# An antibody Fv against a TRAM domain-containing protein

The target is a TRAM domain-containing protein from an Armatimonadota bacterium: MSYTTLNYSKGDEIDVKIDRPGLGMDEGIAHLDDNTMVVVVGAGDRVGETVHAVITGRLQTSLGDSFMASLKP

The starting antibody Fv pairs a heavy chain (HC) with a light chain (LC): VH: QVQLQQSGAELVRPGTSVKVSCKASGYTDTYLIIEWIKQRPGQGLEWIGVIRSRKNKTNYNEKFRVKATLTADKSSSTAYMQLSSLTSDDSAVYFCARGSSEYWGQGTLVTVSA VL: DIVMTQAAPSVPVTPGESVSISCRSSKSTYDPEFGDSVFWFLQRPGQSPQVLIYRVSILESGVPDRFSGSGSGTAFTLRISRVEAEDVGVYYCMQISKGLKTFGSGTRLEIK

Folding the sequences together gives this model.
């Protein structure tokens, strides 16, 4: 479990591989270089693909810190 | 930019079927995930279901599982919703939406009139 | 099935004041991995709904920061500070659970 995400902020662009579907139908789950989970909106049907996304916010859950991101066109 | 354009208003008789379309533009090579929402006049929003174009996978609100059939044509970037066995309770505006509901179509008015 | 309830069907407000809109779920919306998947939408008169807030508290791009969201579990709040005339419309909460979406009943914001 990672407790620090100081290297990423809202607005940062990332390239990440979508590992699995998220909770919502249009969400894909990826991980950053430090293994922090990212929920990518717009990437639900992109499992196995690398996508370009923009960080939109942070999530804090009982399993650790994560990010929300949106798929960038 | 992403835009969802829905087909025009429909005036139909009870007991018939109607098919509403939702064409996505601003995507050149993406998979479509399109959801549908019903709003009767003066009423709130009801989620009908979602279709993923990649494998034509659907998930429905059980209330609508028999009423609505969702399909998609990836080559034309168009999703469809067919409503069957129409009654006056089906008279509503129907919206399509994409993503986590961040892009919405303009709505299609369906009026079921005897 | 989760039912989302907005107890106030309408809320009158004077421009410049702040208002809070409440939403309750019949069951906890919390997921240990994803948190609460609760969203807020505004439907202005004659328009399609638009998303304001993702996952409880994350503002959609272009939404003014006078909008904020909070809550967890079964109780969620949308707060609008310094209400403007353009904020008139119906506000819906919505949750995602097991791939299904459920909208709240809606709260109409009216200028006094």
């Amino acid at each position: 479990m990672s407790y620090t995400t100081l290297n990423y902020s809202k607005g940062d662009e990332i390239d990440v591989k979508i590992d699995r579907p998220g909770l919502g139908m249009d969400e894909g789950i990826a991980h950053l270089d430090d293994n922090t989970m990212v929920v990518v909106v717009g990437a639900g049907d992109r499992v196995g693909e690398t996508v370009h996304a923009v960080i939109t916010g942070r999530l804090q859950t009982s399993l650790g810190d994560s990010f929300m991101a949106s798929l960038k066109p | 930019q992403v835009q969802l354009q829905q087909s025009g208003a429909e005036l139909v008789r009870p007991g018939t079927s109607v098919k509403v379309s939702c064409k996505a533009s601003g995507y050149t090579d993406t998979y479509l995930i399109i959801e549908w929402i019903k709003q009767r006049p003066g009423q709130g929003l009801e989620w009908i279901g979602v279709i993923r174009s990649r494998k034509n996978k659907t998930n429905y609100n059980e209330k609508f599982r028999v009423k609505a059939t969702l399909t998609a044509d990836k080559s034309s970037s168009t999703a469809y919703m067919q409503l069957s066995s129409l009654t006056s309770d089906d008279s509503a505006v129907y919206f399509c939406a994409r993503g986590s509901s961040e892009y919405w179509g303009q709505g299609t008015l369906v009026t079921v009139s005897a | 099935d989760i039912v989302m309830t907005q107890a106030a069907p309408s809320v009158p407000v004077t421009p410049g004041e702040s208002v809070s809109i409440s939403c309750r779920s019949s069951k906890s919306t919390y997921d240990p991995e994803f948190g609460d998947s609760v969203f807020w939408f505004l439907q202005r008169p004659g328009q399609s709904p638009q998303v304001l807030i993702y996952r409880v508290s994350i503002l959609e791009s272009g939404v003014p920061d006078r909008f904020s969201g909070s809550g967890s579990g079964t109780a969620f709040t949308l707060r609008i500070s310094r209400v403007e005339a353009e904020d008139v419309g119906v506000y819906y909460c919505m949750q995602i659970s097991k791939g299904l979406k459920t909208f709240g009943s809606g709260t109409r914001l009216e200028i006094k």

The site centres on a target loop running from G22 to D26. The HC meets M25, D26 and a neighbouring acidic edge formed by D45 and E49. The LC covers L23, the strand residues R20, E27, I29 and M37, and a stretch from T56 to M68.

Numbering is sequential along each chain, and residues without an HC or LC label belong to the target. Every structure here, and every gain, loss or tie, is estimated by computation, not measured. Each mutant is built on and compared with the current lead, initially the starting design.

## The heavy chain at the acidic edge

The first mutant combines HC R52→V in CDR-H2 with HC G99→Y in CDR-H3, and it ranks lower. HC R52 lies against M25 and D45 and hydrogen-bonds to the M25 backbone, which a valine side chain cannot do. Tyrosine adds bulk where glycine only grazes D26. The mutant cannot be placed reliably, so its contacts are unknown.

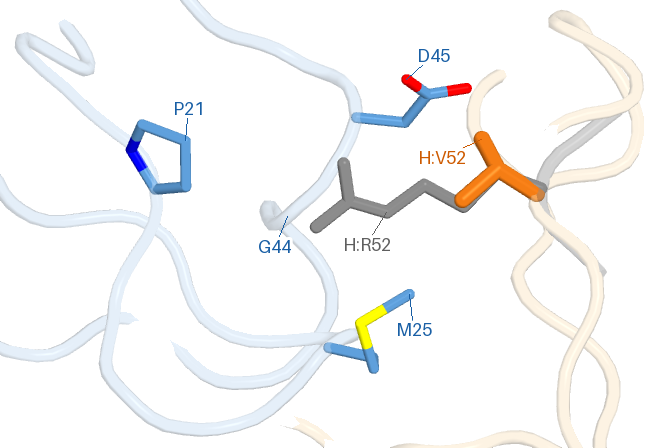
HC R52→V overlaid on the lead's pose near M25, G44 and D45, with the old side chain gray, the new one orange and target residues blue. Here and below, any dashes link polar atoms that lie close in one sampled model; the discussion ignores those that don't recur across predictions.

Together, HC Y31→W, HC R54→K and LC G35→D are predicted to impair binding. In the lead, HC Y31 rests on D45, HC R54 bonds to the D45 backbone and pairs with E49, and LC G35 brushes T61. Again no dependable model emerges, leaving the cause open.

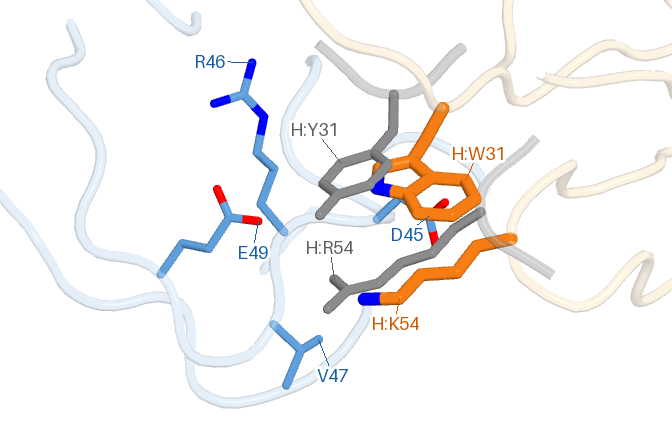
HC R54→K and HC Y31→W beside D45, R46 and E49.

Pairing HC R54→K with HC G99→S leaves the ranking about level. Lysine keeps the contact with D45 and the bond to its backbone but gives up the E49 salt bridge, while serine only skims D26 and G42. That bridge therefore seems dispensable, and lysine alone is unlikely to explain the previous result.

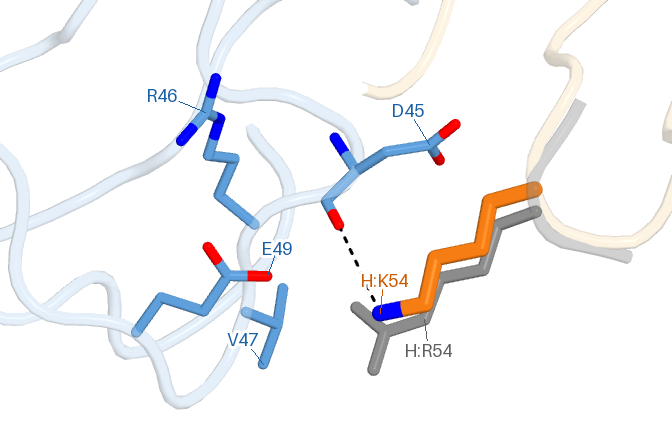
HC R54→K beside D45, R46 and E49.

## The light-chain loops from L23 to M68

The combination of HC T28→D, LC F34→E and LC K101→G ranks far higher. LC E34, in CDR-L1, keeps the phenylalanine's contacts with G22, L23, I29 and M37, loses V39, and adds a hydrogen bond to the L23 backbone, despite the like charge of E27 nearby. HC D28 forms a salt bridge with R46, which threonine did not reach. LC G101 lightly touches M25, replacing a lysine with no stable contact. The new polar bonds plausibly help, but the credit cannot be divided. All three changes enter the current lead.

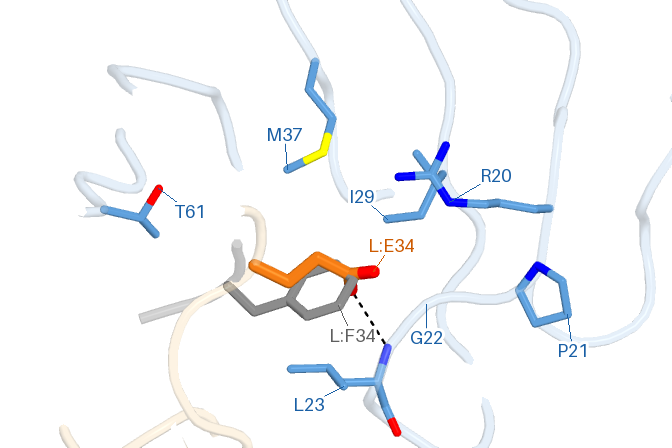
LC F34→E among R20, G22, L23, I29 and M37.

Next come HC D29→A and LC I58→F, which are predicted to improve binding. In CDR-L2, isoleucine now touches only M68, whereas the broader ring also covers G57, whose lack of a side chain suits a flat partner. HC position 29 makes no lasting contact in either form, although nearby HC Y31 shifts its hydrogen bonding from D26 and G42 to E49. Both changes are kept.

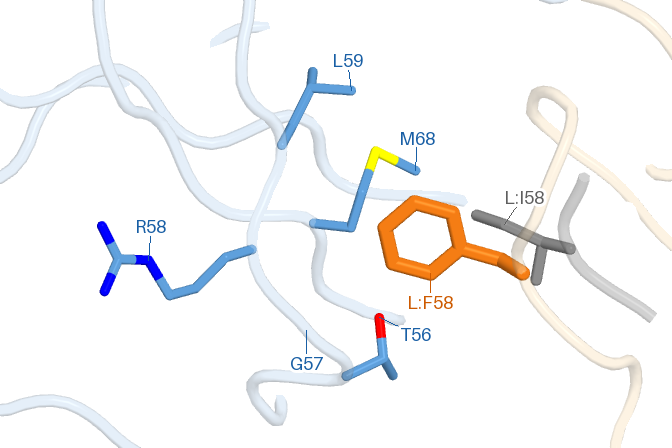
LC I58→F beside G57, L59 and M68.

With LC D31→V and LC R55→W, the ranking falls sharply. Valine touches L23 as aspartate did. Tryptophan spreads over E27, V39 and L59 and hydrogen-bonds to E27, but it cannot preserve arginine's salt bridge to that residue. LC Y30 and LC P32 also lose their bonds to the T61–S62 stretch. Wider coverage appears to be poor compensation for these polar links.

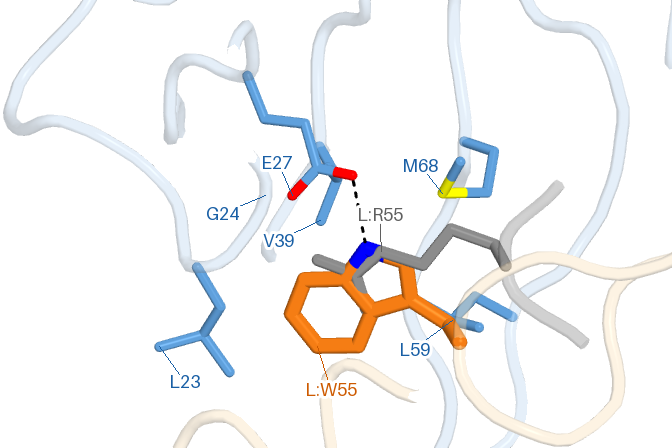
LC R55→W among L23, E27, V39, L59 and M68.

## Around the G22–D26 loop

A mutant carrying HC Y31→Q, HC V50→F and LC Y30→S ranks lower. Phenylalanine sits more fully against M25 than valine does, but both tyrosine replacements give up contacts. Glutamine only grazes D45 and R46 and loses the hydrogen bond to E49. Serine no longer reaches the S62 backbone, and LC P32 lets go of T61 and L63. These losses may outweigh the gain at M25.

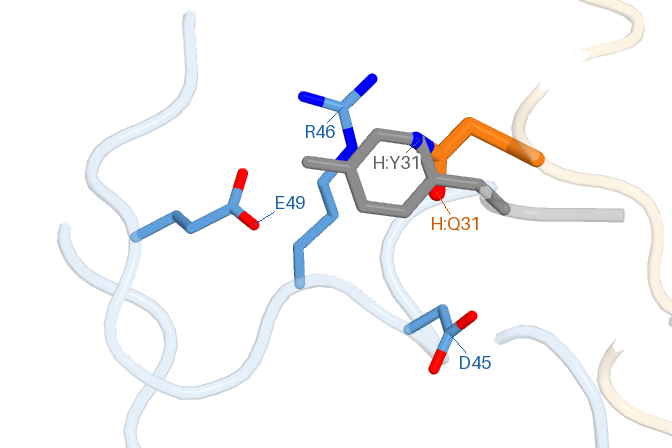
HC Y31→Q beside D45, R46 and E49.

HC G99→E with LC D31→L has essentially no predicted effect on binding. Glutamate brings a like charge close to D26, perhaps offset by new bonds from HC S100 to the D26 backbone and from LC E34 to R20. Leucine retains the L23 contact. LC position 31 thus seems not to need its charge, which points to the tryptophan in the earlier sharp drop, though valine may behave differently from leucine.

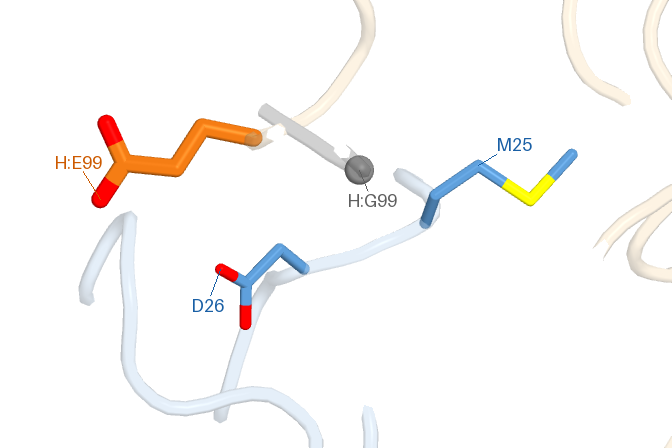
HC G99→E near M25 and D26.

Changing CDR-L1 through LC T29→M and LC S37→V is predicted to improve binding. Valine extends serine's contact with L23 to G24, offering a nonpolar surface to a nonpolar part of the loop. HC E35 also settles against M25. LC position 29 has no stable target contact before or after, making valine the likelier contributor, though it is not tested alone. The current lead takes both changes.

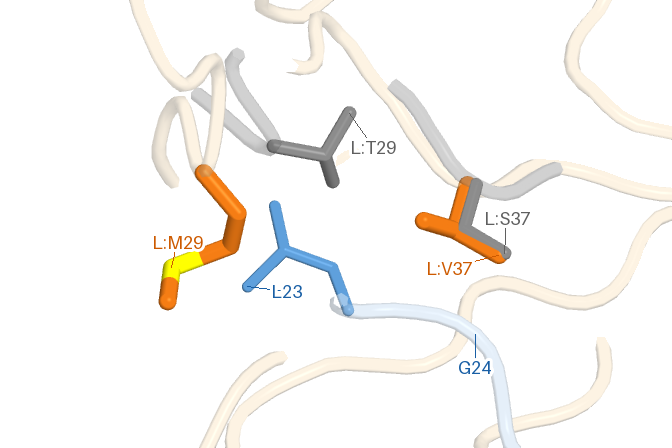
LC S37→V and LC T29→M, shown with L23 and G24.

The pair HC E35→I and LC Y54→R ranks lower. Although more hydrophobic, isoleucine makes less contact with M25 than glutamate does, and HC V50 and HC R52 lose interactions with that residue too. Arginine, at an LC framework position, keeps tyrosine's contact with M68 and adds V41, but places a charge against nonpolar side chains. Either effect could be responsible.

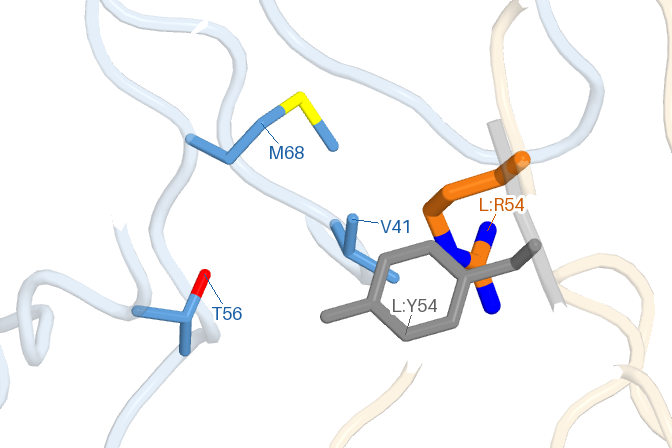
LC Y54→R near V41, T56 and M68.

Introducing HC I33→A and LC G99→Q is predicted to impair binding. Isoleucine, in CDR-H1, spans D26 and D45, while alanine reaches neither and merely brushes M25. Glutamine, in CDR-L3, gains a hydrogen bond to the L23 backbone where glycine only grazed M25. The space left by isoleucine is a plausible cost.

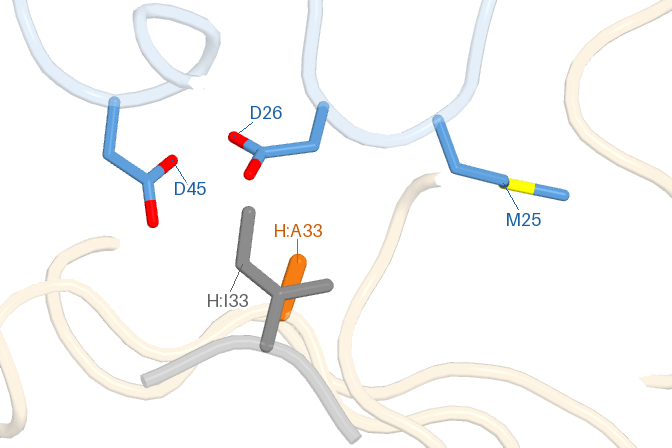
HC I33→A beside M25, D26 and D45.

## Polar contacts on either side of the loop

Three conservative changes, HC R52→K, LC E34→D and LC L100→F, give a lower-ranking mutant. Lysine loses both the M25 backbone bond and the salt bridge that arginine makes with D45 in the current lead. Aspartate keeps glutamate's salt bridge to R20, but loses G22, I29, M37 and the L23 backbone bond. LC position 100 stays marginal to M25. Charge alone appears insufficient without the right reach and shape.

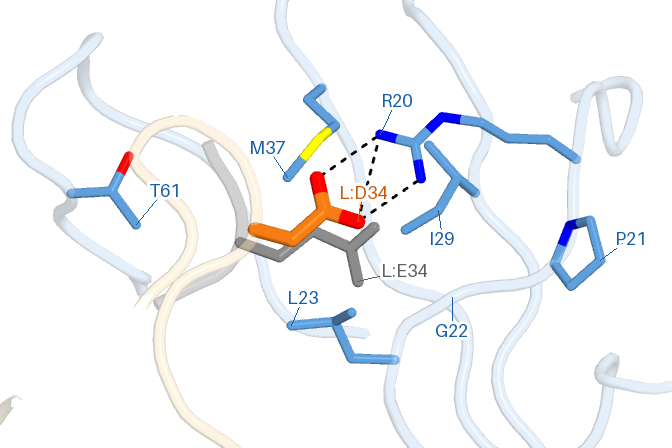
LC E34→D among R20, G22, L23, I29 and M37.

Placing asparagines in CDR-H1, as HC Y31→N and HC I33→N, lowers the ranking. HC N31 only skims D45, whereas tyrosine covers D45, R46 and E49. HC N33 bonds to the M25 backbone but abandons D26 and D45, and HC R52 loses its salt bridge. Even this charged edge seems to favor large, well-fitting side chains over small polar ones.

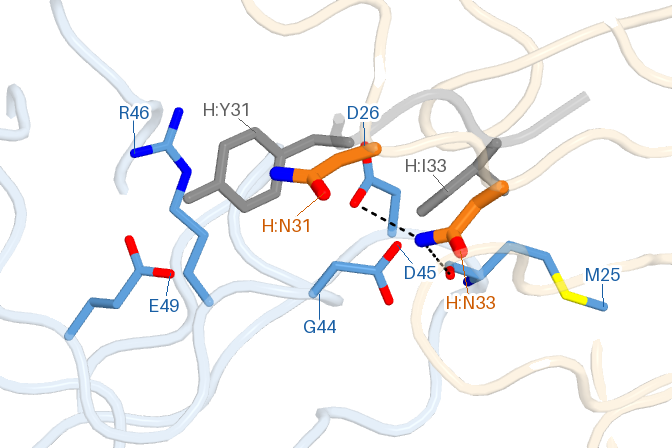
HC I33→N and HC Y31→N near M25, D26, D45, R46 and E49.

HC Y31→Q returns alongside HC R54→H and LC I96→M, and the set is predicted to impair binding. Glutamine now hydrogen-bonds to R46 but leaves D45 and E49. Histidine loses the E49 salt bridge and also the D45 backbone bond that lysine preserved, suggesting a need for length there. Methionine touches M25 as isoleucine did.

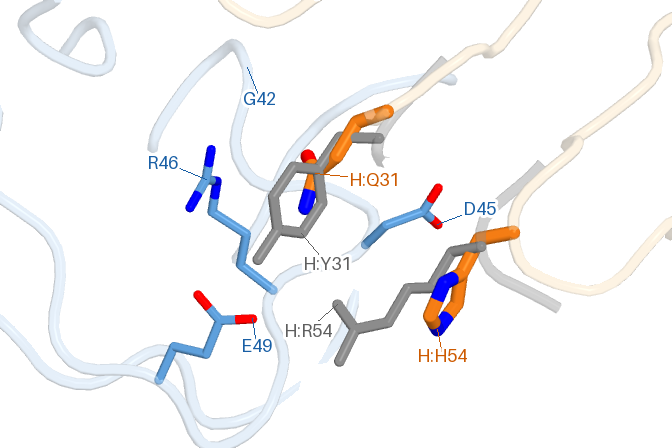
HC Y31→Q and HC R54→H beside D45, R46 and E49.

## The CDR-L2 face and its neighbouring loops

Combining HC R52→Y with the reversion LC F58→I produces a lower rank. Tyrosine retains the M25 backbone bond and touches D45, but cannot form a salt bridge. Isoleucine contacts only M68, whereas the ring in the current lead also covers G57, R58 and L59. This fits the earlier gain with phenylalanine, although neither comparison isolates it.

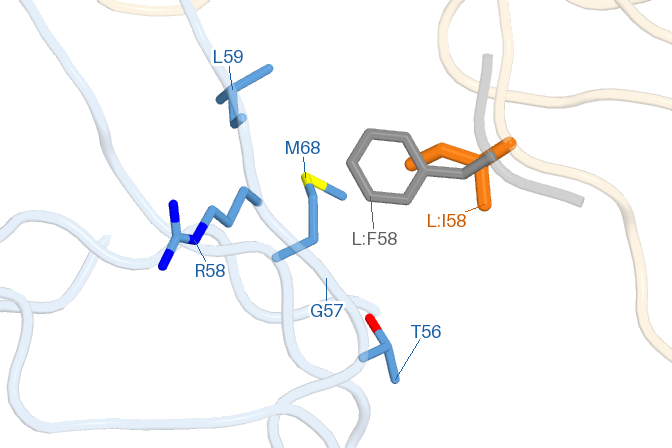
LC F58→I beside G57, R58, L59 and M68.

LC V37→T and LC Y54→E are together predicted to impair binding. Threonine, like the original serine, touches L23 but misses G24. Glutamate leaves M68 and only brushes V41. Both changes put polar groups by nonpolar surfaces, and LC position 54 has now ranked lower with either charge, each time with a companion change.

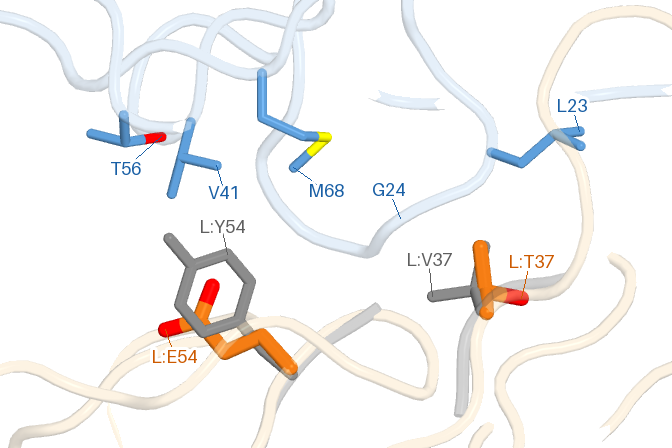
LC V37→T and LC Y54→E with L23, G24, V41 and M68.

The mutant with LC E34→H and LC R55→Y ranks far lower. Histidine keeps only the L23 contact, losing the backbone bond, the R20 salt bridge and the surrounding packing. Tyrosine, like tryptophan, trades the E27 salt bridge for a hydrogen bond, and CDR-L1 again loses its bonds to T61 and S62. The recurrence suggests that a large aromatic here displaces the neighbouring loop.

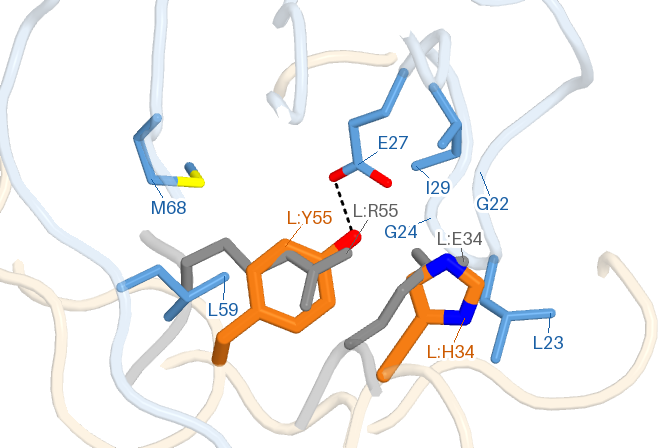
LC E34→H and LC R55→Y near L23, E27, I29 and M68.

For HC R52→T with LC Y30→Q, binding is predicted to be severely impaired. The changes remove side chains that bond to the target backbone on opposite sides of the site, at M25 and S62, along with the D45 salt bridge. The modelled complex is too uncertain to show what replaces them.

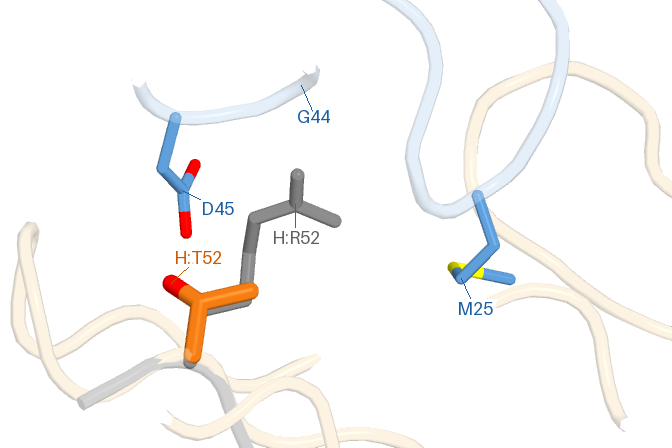
HC R52→T overlaid on the lead's pose near M25, G44 and D45.

## What the target asks of a binder

The best design carries HC T28→D and HC D29→A, with LC T29→M, LC F34→E, LC S37→V, LC I58→F and LC K101→G. It ranks far above the start, and its interface is modelled with confidence.

Its sequence is: VH: QVQLQQSGAELVRPGTSVKVSCKASGYDATYLIIEWIKQRPGQGLEWIGVIRSRKNKTNYNEKFRVKATLTADKSSSTAYMQLSSLTSDDSAVYFCARGSSEYWGQGTLVTVSA VL: DIVMTQAAPSVPVTPGESVSISCRSSKSMYDPEEGDVVFWFLQRPGQSPQVLIYRVSFLESGVPDRFSGSGSGTAFTLRISRVEAEDVGVYYCMQISKGLGTFGSGTRLEIK

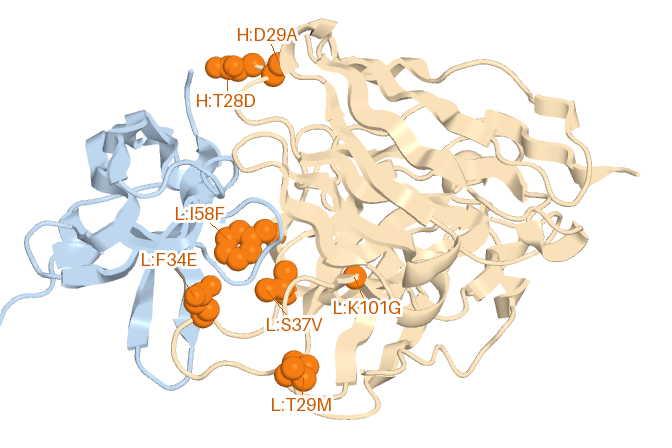
The final complex, with the target pale blue, the binder pale orange and the side chains that differ from the start shown as orange spheres.

Because the changes come in groups, preferences at single positions are inferences. The predictions favor a close fit around L23 and M25. LC E34 has the length to reach R20 and the L23 backbone, and a small nonpolar LC V37 covers L23 and G24. HC E35, HC W47, HC V50 and LC I96 surround M25.

At the acidic edge, they favor arginine at HC position 52, a long basic residue at HC position 54, and the bulk of HC Y31 and HC I33. On the other side, they favor LC R55 paired with E27, the rings of LC Y54 and LC F58 against M68, and LC Y30 and LC P32 holding the T61–L63 backbone.

The models argue against replacing HC R52, shrinking HC Y31 or HC I33, shortening LC E34, or putting a charge at LC position 54. Large aromatics at LC position 55 and changes that break the CDR-L1 backbone bonds accompany some of the steepest predicted losses.